Antibody Fv variants against a Rhizobium phage tail assembly chaperone

The site on this Rhizobium phage tail assembly chaperone posed a problem of mixed chemistry. Its helices and loops presented aromatic and aliphatic side chains alongside charged ones, so an antibody Fv had to cover nonpolar surface while leaving nearby charges paired or open to water. The structures and binding effects described here were presumably sensible estimates from structure prediction, and none was measured.

Target sequence: MTAKKVILTSLKADLDREKKGDWIPFPDWEGVKFNVSALTLPEYETARGLMFQRLQKTYGDAPVPTEVLNAELGQLYAEHILHGWEGLDEEYSPEHALATLSNPEYRVVVQAVGWCAAKISQIEAKYTAAEGGNSSPPSVTG

Starting Fv: VH: QITLKESGPTLVKPTQTLTLTCTFSGFTLNSALLAVSWIRQPPGKALEWLASIGSKDEKYYNPSLKSRLTVTKDTSKNQVVLTMTNMDPVDTATYYCARLFMFTLDYWGQGTLVTVSS VL: DIQMTQSPSSLSTSVGDRVTITCRASQDVLKFLAWYQQKPGKAPKLLIYDATILQSGVASRFSGSGSGTDFTFTISSLQPEDVATYFCQQGFDDPSTFGQGTKLEIK

Modelled complex:
């Protein structure tokens, strides 16, 4: 019996999808999906770096308050990552998304968008026909 | 207020099956953002991820150990159970359960040392 | 598997000194890197996630930097209570893997 092998092409990232975004459902909220780019997007990485430089200047060695950090990340997501939503009772617009994600009271929406954006970058290895089940599920700790 | 605690045998003989229970409080597995993970640490050695189970019963296993591991949950009791078959002395380690939140292990149980010897 | 290699494996230094620990991934892990503190006989404690973000309640003398394959953990001014083993973890790919640890002691 030949050991199964990882299919090399299953390890390919879809760079156009990661850049342009795609609809990713959020499983906790039935019917809700977010159109998101990957967190590896260069303009997002740059904006995130600048955000942390500003927070370092403001807080120095003190911890950034959780509500402030959530609002700042939410702003970055609204500006660079989130491009649409469906299944919510209010319509998406860039301005509406910014107001919502920047509001600390909507931290769970920021978390949901972040989760979807991480999922779009994930690679799921697939195996040859000597199958023992699905490929290893992704494990992201971070 | 978030806590996790591992329970189960501390001494297991080679070839036996280990069953550990993680009982947690202060959260429930009701979100895709959350999972419970099992991690072990042999004495003086690096941590090794074993398995995770999510709110929709998604199960993830370390590929090198997948044939020996089973993870299940009982949502009503806030418990996660790890079963590891065919134990060997090299499996002697402290076993932890931990909460996975947004891809990071943010709360850990105190751990339980499991010794595998004849 | 993505190997995580920490340096140094142990370090002995003085209270008030700046401590730097590095973690190198064998493959690009983007920003999916966490740093943990583990005191003898205790469970690990999360200090930093996403390579640079302090966990709530963690002292500001701890910091992290880097992305991709090279990451740095810094204690700006070592305190007596910081004696512990520190390790990194990548969460980008399965299996999630940990560095071997850096044991930090005070002279």
């Amino acid at each position: 019996m030949t050991a199964k092998k990882v299919i090399l092409t299953s390890l390919k990232a879809d760079l156009d999808r990661e850049k342009k975004g795609d609809w990713i459902p959020f499983p906790d909220w039935e019917g809700v999906k977010f159109n998101v780019s990957a967190l590896t997007l260069p303009e997002y990485e740059t904006a995130r770096g600048l955000m942390f430089q500003r927070l370092q200047k403001t807080y120095g060695d003190a911890p950034v308050p959780t509500e402030v950090l959530n609002a700042e990340l939410g702003q970055l997501y609204a500006e660079h990552i989130l491009h649409g939503w469906e299944g919510l009772d209010e319509e998406y617009s860039p301005e509406h998304a910014l107001a919502t994600l920047s509001n600390p009271e909507y931290r769970v929406v920021v978390q949901a968008v972040g989760w979807c954006a991480a999922k779009i970058s994930q690679i799921e290895a697939k195996y040859t026909a000597a199958e023992g089940g699905n490929s290893s599920p992704p494990s992201v700790t971070g | 207020q978030i806590t996790l605690k591992e329970s189960g045998p501390t001494l297991v003989k080679p070839t036996q099956t280990l069953t550990l229970t993680c009982t947690f409080s202060g959260f429930t597995l009701n979100s895709a953002l959350l999972a419970v993970s099992w991690i072990r640490q042999p004495p003086g050695k690096a941590l090794e991820w074993l398995a995770s189970i999510g709110s929709k019963d998604e199960k993830y296993y370390n590929p090198s150990l997948k044939s020996r591991l089973t993870v299940t949950k009982d949502t009503s009791k806030n418990q996660v159970v790890l079963t590891m078959t065919n134990m060997d002395p090299v499996d002697t380690a402290t076993y932890y359960c931990a909460r996975l939140f947004m891809f990071t292990l943010d709360y850990w149980g105190q751990g339980t040392l499991v010794t595998v010897s004849s | 598997d993505i190997q995580m290699t920490q340096s140094p494996s142990s370090l002995s230094t003085s209270v008030g000194d700046r401590v730097t620990i590095t973690c190198r991934a064998s493959q690009d892990v983007l920003k999916f890197l966490a740093w943990y503190q583990q005191k003898p006989g205790k469970a690990p404690k999360l200090l930093i996630y996403d390579a640079t973000i302090l966990q709530s309640g963690v002292a500001s003398r701890f910091s992290g930097s880097g992305s991709g394959t090279d990451f740095t953990f810094t204690i700006s001014s070592l305190q007596p209570e910081d004696v512990a083993t520190y390790f990194c973890q990548q969460g980008f790919d399965d299996p999630s893997t940990f560095g071997q640890g850096t044991k930090l002691e005070i002279k």

HC and LC denote the binder's heavy and light chains, each numbered sequentially rather than by an antibody scheme. In the starting design, the HC loops lay against target Phe26, Pro27, Asp28 and the helix bearing Trp115. The LC reached target Thr40, Arg48, Phe52 and Asp61, and both chains touched the target's C-terminal tail. Each round mutated the running best, initially the starting design, and was compared with it.

Round 1 introduced LC S96Y in CDR-L3, and predicted affinity fell. The serine had only grazed target Thr141, and the tyrosine variant could not be placed reliably on the target. A large ring may have been hard to accommodate beside the tail. The starting design remained the running best.

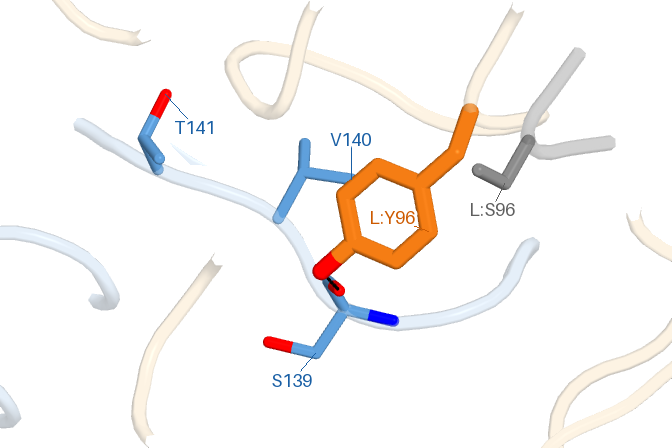
LC S96Y near target Ser139, Val140 and Thr141, with the old side chain in gray, the new one in orange and target residues in blue. Here and below, any dashes link polar atoms that lie close in one sampled model; the text follows the consensus of the predictions, so the two can differ.

In round 2, HC A32W in CDR-H1 was predicted to impair binding. The alanine had nestled against target Pro27 and Trp115 and formed a backbone hydrogen bond with target Asp28. The variant's binding geometry was uncertain, but an indole probably could not fit where a methyl group had allowed so close an approach. Alanine was kept.

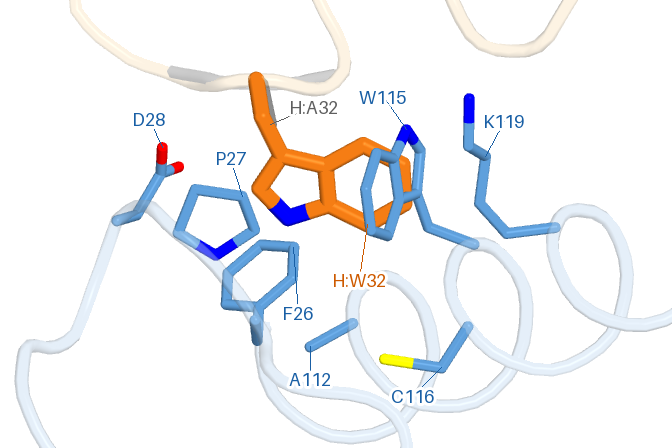
HC A32W laid onto the earlier pose, with target residues including Phe26, Pro27, Asp28 and Trp115.

Round 3 tested HC K56L in CDR-H2, and the predicted effect was negative. The lysine had made only marginal contact with target Pro27. Leucine could in principle pack against a proline ring, but no dependable complex emerged, and the old contact was too slight to explain the loss. The mutation was dropped.

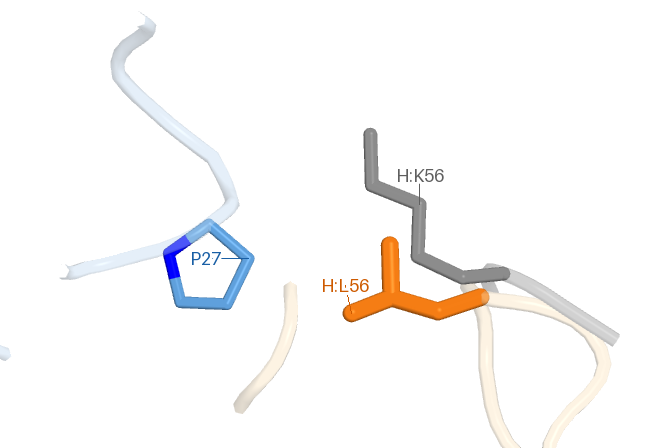
HC K56L laid onto the earlier pose, beside target Pro27.

With HC K56F in round 4, predicted affinity was lower. Phenylalanine, like leucine, left the binder's placement unresolved. Both mutations removed a charge from the rim of the interface, which suggested that this position suited a polar, solvated side chain. Lysine stayed.

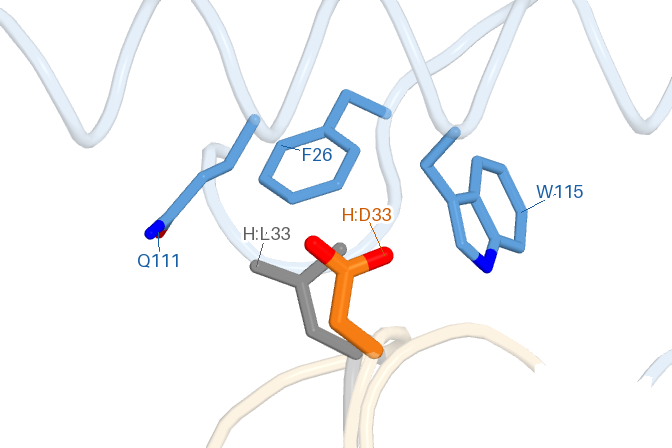
HC K56F laid onto the earlier pose, beside target Pro27 and Asp28.

Round 5 made HC L33D in CDR-H1, and predicted affinity fell. The leucine had rested against target Phe26, Gln111 and Trp115, whereas the aspartate variant gave no trustworthy arrangement. A short carboxylate would probably give up that packing and be costly to strip of water beside aromatic rings. Leucine was retained.

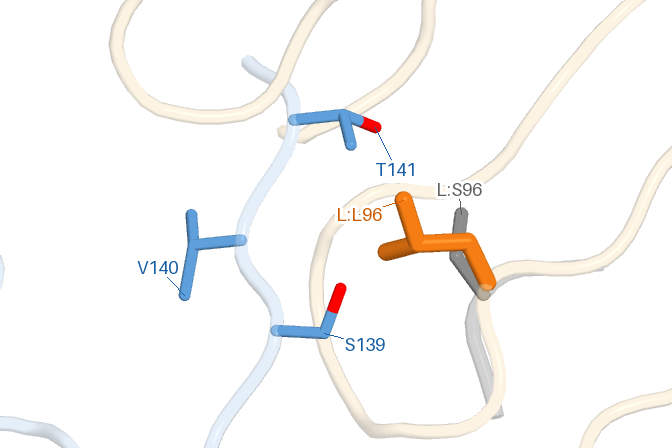
HC L33D laid onto the earlier pose, with target Phe26, Gln111 and Trp115.

LC S96L, in round 6, was predicted to impair binding. Serine's light touch on target Thr141 gave way to a complex too uncertain to interpret. Since both tyrosine and leucine had fared worse, limited room at this CDR-L3 position was a plausible common cause. The running best was unchanged.

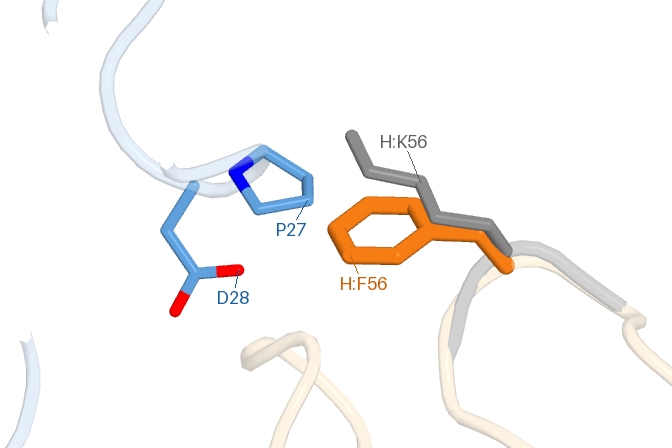
LC S96L laid onto the earlier pose, near target Ser139, Val140 and Thr141.

For HC F103S in CDR-H3, tested in round 7, the predicted effect was negative. The phenyl ring had spanned target Trp115 and Ala118 in the helix and Thr141 in the tail. Serine was presumably too small and polar to cover that surface, although the variant's contacts could not be assigned with confidence. Phenylalanine was kept.

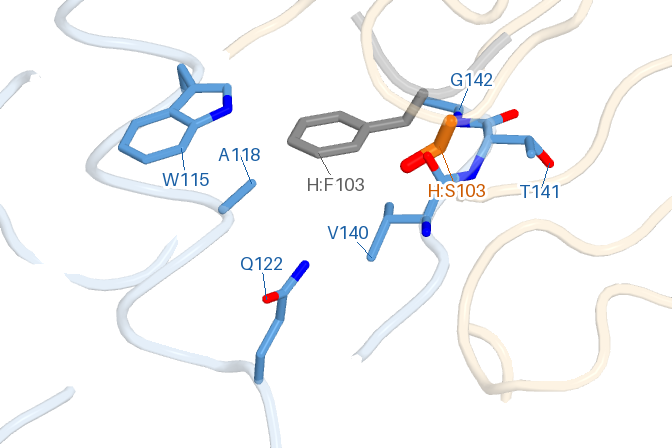
HC F103S laid onto the earlier pose, with target residues including Trp115, Ala118 and Thr141.

Round 8 introduced LC T52Q in CDR-L2, and predicted affinity rose. Threonine had scarcely reached target Arg48 and Phe52, whereas glutamine packed against both and hydrogen-bonded to Arg48. Its longer, flexible side chain apparently bridged the gap to this helix and offered an amide to the guanidinium group. This variant became the running best.

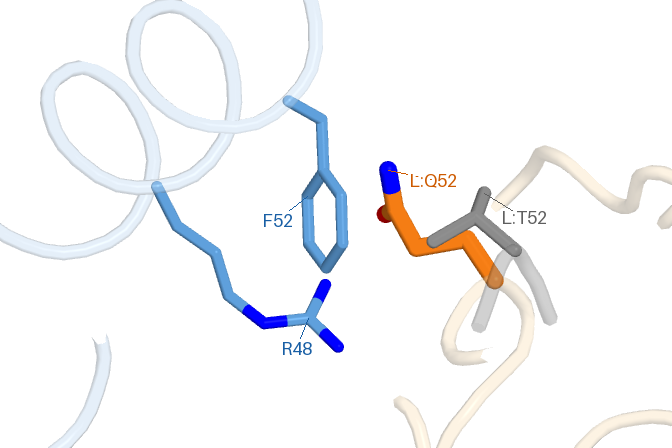
LC T52Q beside target Arg48 and Phe52.

In round 9, LC K31H in CDR-L1 was predicted to improve binding greatly. Lysine had held a positive charge close to target Arg48, while histidine, which is mostly uncharged at neutral pH, packed against it. Relief of repulsion was a likely contributor, but the binder also shifted. HC Ala32 gained a backbone hydrogen bond with target Trp115, LC Phe32 met target Leu39, and the packing of LC Ser60 moved from target Asp61 to Pro63. LC Gln52 stopped packing against Arg48 but kept its hydrogen bond. The mutation was carried forward with LC T52Q.

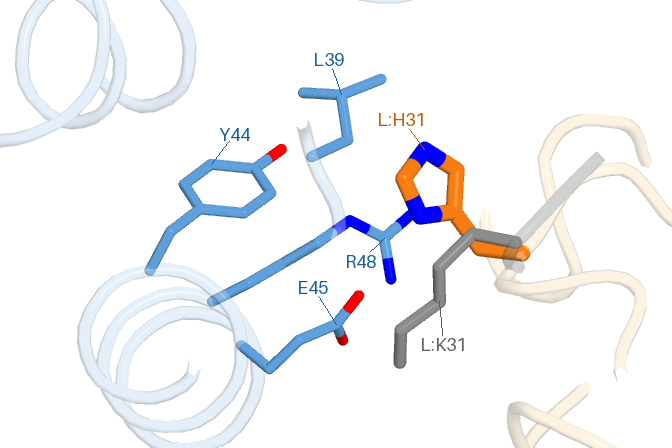
LC K31H with target Leu39, Tyr44, Glu45 and Arg48.

Round 10 tested LC H31E, and predicted affinity was lower. Glutamate preserved the packing against target Arg48 and added a salt bridge to it, but the binder moved again. HC Phe101 reached target Gln111, LC Leu30 met target Glu45, and LC Arg18 paired with target Asp61. Meanwhile, HC Phe103 lost target Trp115, LC Phe32 lost target Ala118, and LC Ile53 lost target Phe52. These nonpolar losses may have outweighed the new charge pairs. Histidine stayed.

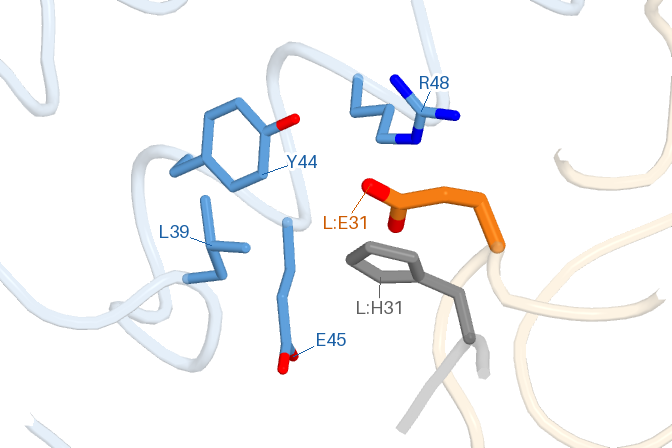
LC H31E with target Leu39, Tyr44, Glu45 and Arg48.

HC Y60Q in CDR-H2, the mutation of round 11, left predicted affinity about the same. In the running best the tyrosine lay against target Pro137, and glutamine made no lasting contact in its place. This contact with the tail therefore seemed to contribute little. The mutation was not adopted.

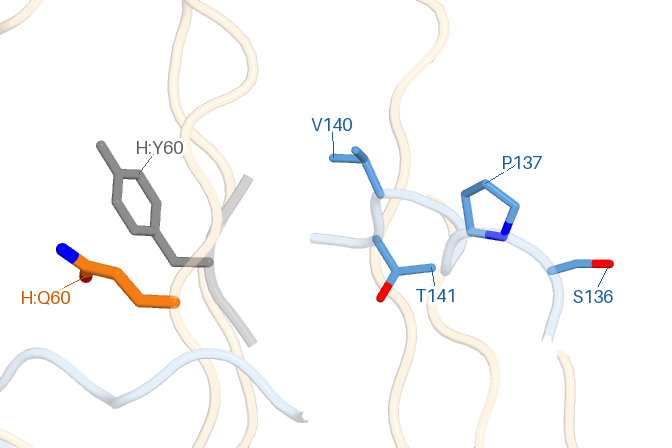
HC Y60Q near target Ser136, Pro137, Val140 and Thr141.

Round 12 made LC L54F in CDR-L2, and the predicted effect was negative. Phenylalanine packed against target Pro63, which leucine had only brushed, but the binder shifted and LC Phe32 lost contact with target Ala118. The local gain appeared to come at the expense of fit elsewhere. Leucine was kept.

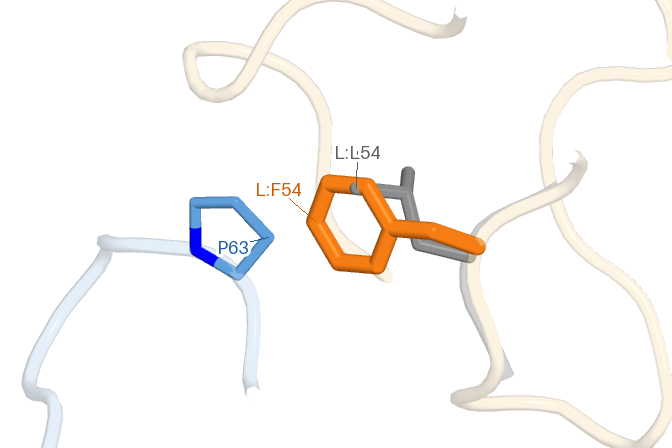
LC L54F beside target Pro63.

With LC Q52V in round 13, predicted affinity fell. Valine still lay against target Phe52 but could not supply glutamine's hydrogen bond to target Arg48. Elsewhere, HC Leu33 gained contact with target Gln111, and LC Phe32 lost target Ala118. Valine is short and beta-branched like the original threonine, so shape may have mattered along with the missing bond. Glutamine was retained.

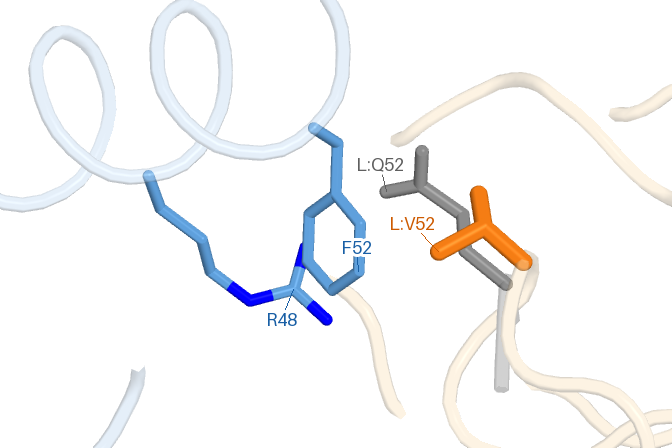
LC Q52V beside target Arg48 and Phe52.

Round 14 tested LC L30I in CDR-L1, and predicted affinity was higher. Leucine had packed against target Thr40, and isoleucine covered target Leu39 as well. LC His31 also gained a hydrogen bond to target Tyr44, while LC Phe92 gained packing against target Ser121 and a backbone hydrogen bond with target Gln122. Moving the branch point without changing size apparently seated the LC better. This variant became the running best.

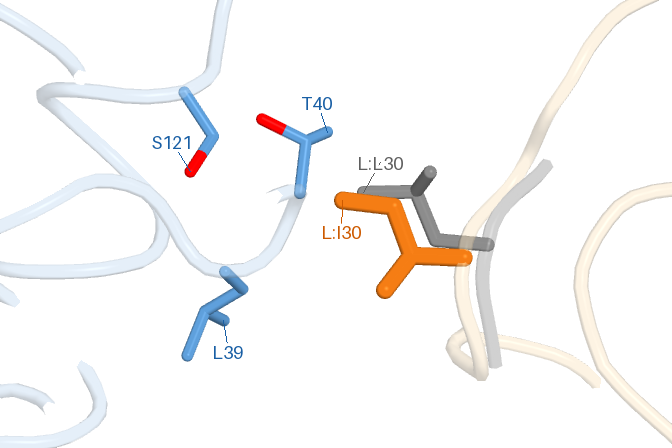
LC L30I with target Leu39, Thr40 and Ser121.

In round 15, LC Q52I was predicted to impair binding severely. Both side chains packed against target Phe52, and glutamine no longer showed its hydrogen bond to target Arg48 in the running best, so losing that bond could not explain the result. The binder shifted, separating LC Ile53 from target Phe52 and costing LC Phe92 its packing and backbone hydrogen bond with target Gln122. A new salt bridge from LC Arg18 to target Asp61 and a hydrogen bond from LC His31 to Arg48 evidently did not compensate. As with threonine and valine, branching near the backbone may have fitted poorly here. The mutation was dropped.

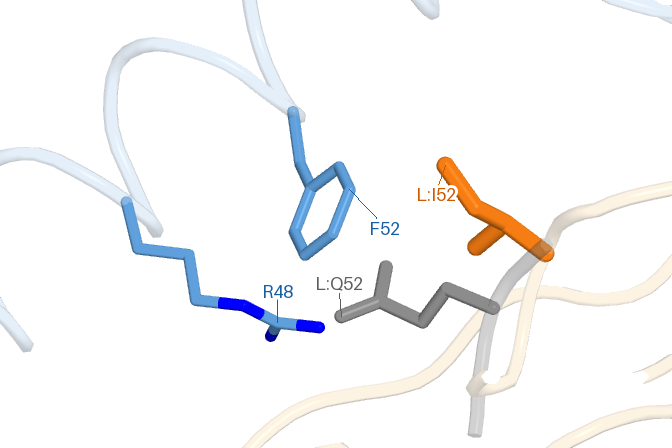
LC Q52I beside target Arg48 and Phe52.

The best design overall came from round 14 and carried LC L30I, K31H and T52Q with an unchanged HC. Its predicted affinity was far higher than that of the starting design, and its interface was modelled with confidence.

Final Fv: VH: QITLKESGPTLVKPTQTLTLTCTFSGFTLNSALLAVSWIRQPPGKALEWLASIGSKDEKYYNPSLKSRLTVTKDTSKNQVVLTMTNMDPVDTATYYCARLFMFTLDYWGQGTLVTVSS VL: DIQMTQSPSSLSTSVGDRVTITCRASQDVIHFLAWYQQKPGKAPKLLIYDAQILQSGVASRFSGSGSGTDFTFTISSLQPEDVATYFCQQGFDDPSTFGQGTKLEIK

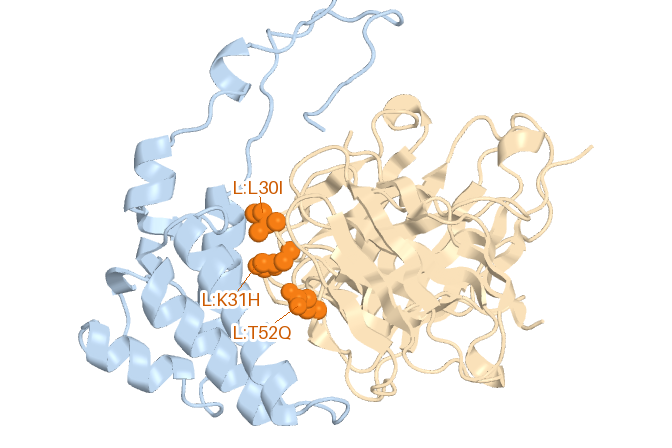
The whole final complex, with the target in pale blue, the binder in pale orange and the side chains changed by LC L30I, K31H and T52Q as orange spheres.

Taken together, the predictions favored a binder that covered the surface around target Trp115 with fitted nonpolar groups: a small alanine at HC 32, leucine at HC 33 and an aromatic ring at HC 103. HC Met102 shared this patch but was not varied. Along the target surface from Leu39 to Phe52, they favored isoleucine at LC 30, a largely neutral histidine at LC 31 against Tyr44 and Arg48, and a flexible glutamine at LC 52 against Phe52. LC Phe32, Ile53 and Phe92 probably supported the interface too, since their contacts were lost in several poorer variants.

The predictions disfavored bulk at HC 32 and LC 96, short polar replacements at HC 33 and HC 103, hydrophobic replacements for HC Lys56, a charge of either sign at LC 31, and beta-branched residues at LC 52. An added salt bridge or peripheral contact was not favored when it came with the loss of existing nonpolar packing.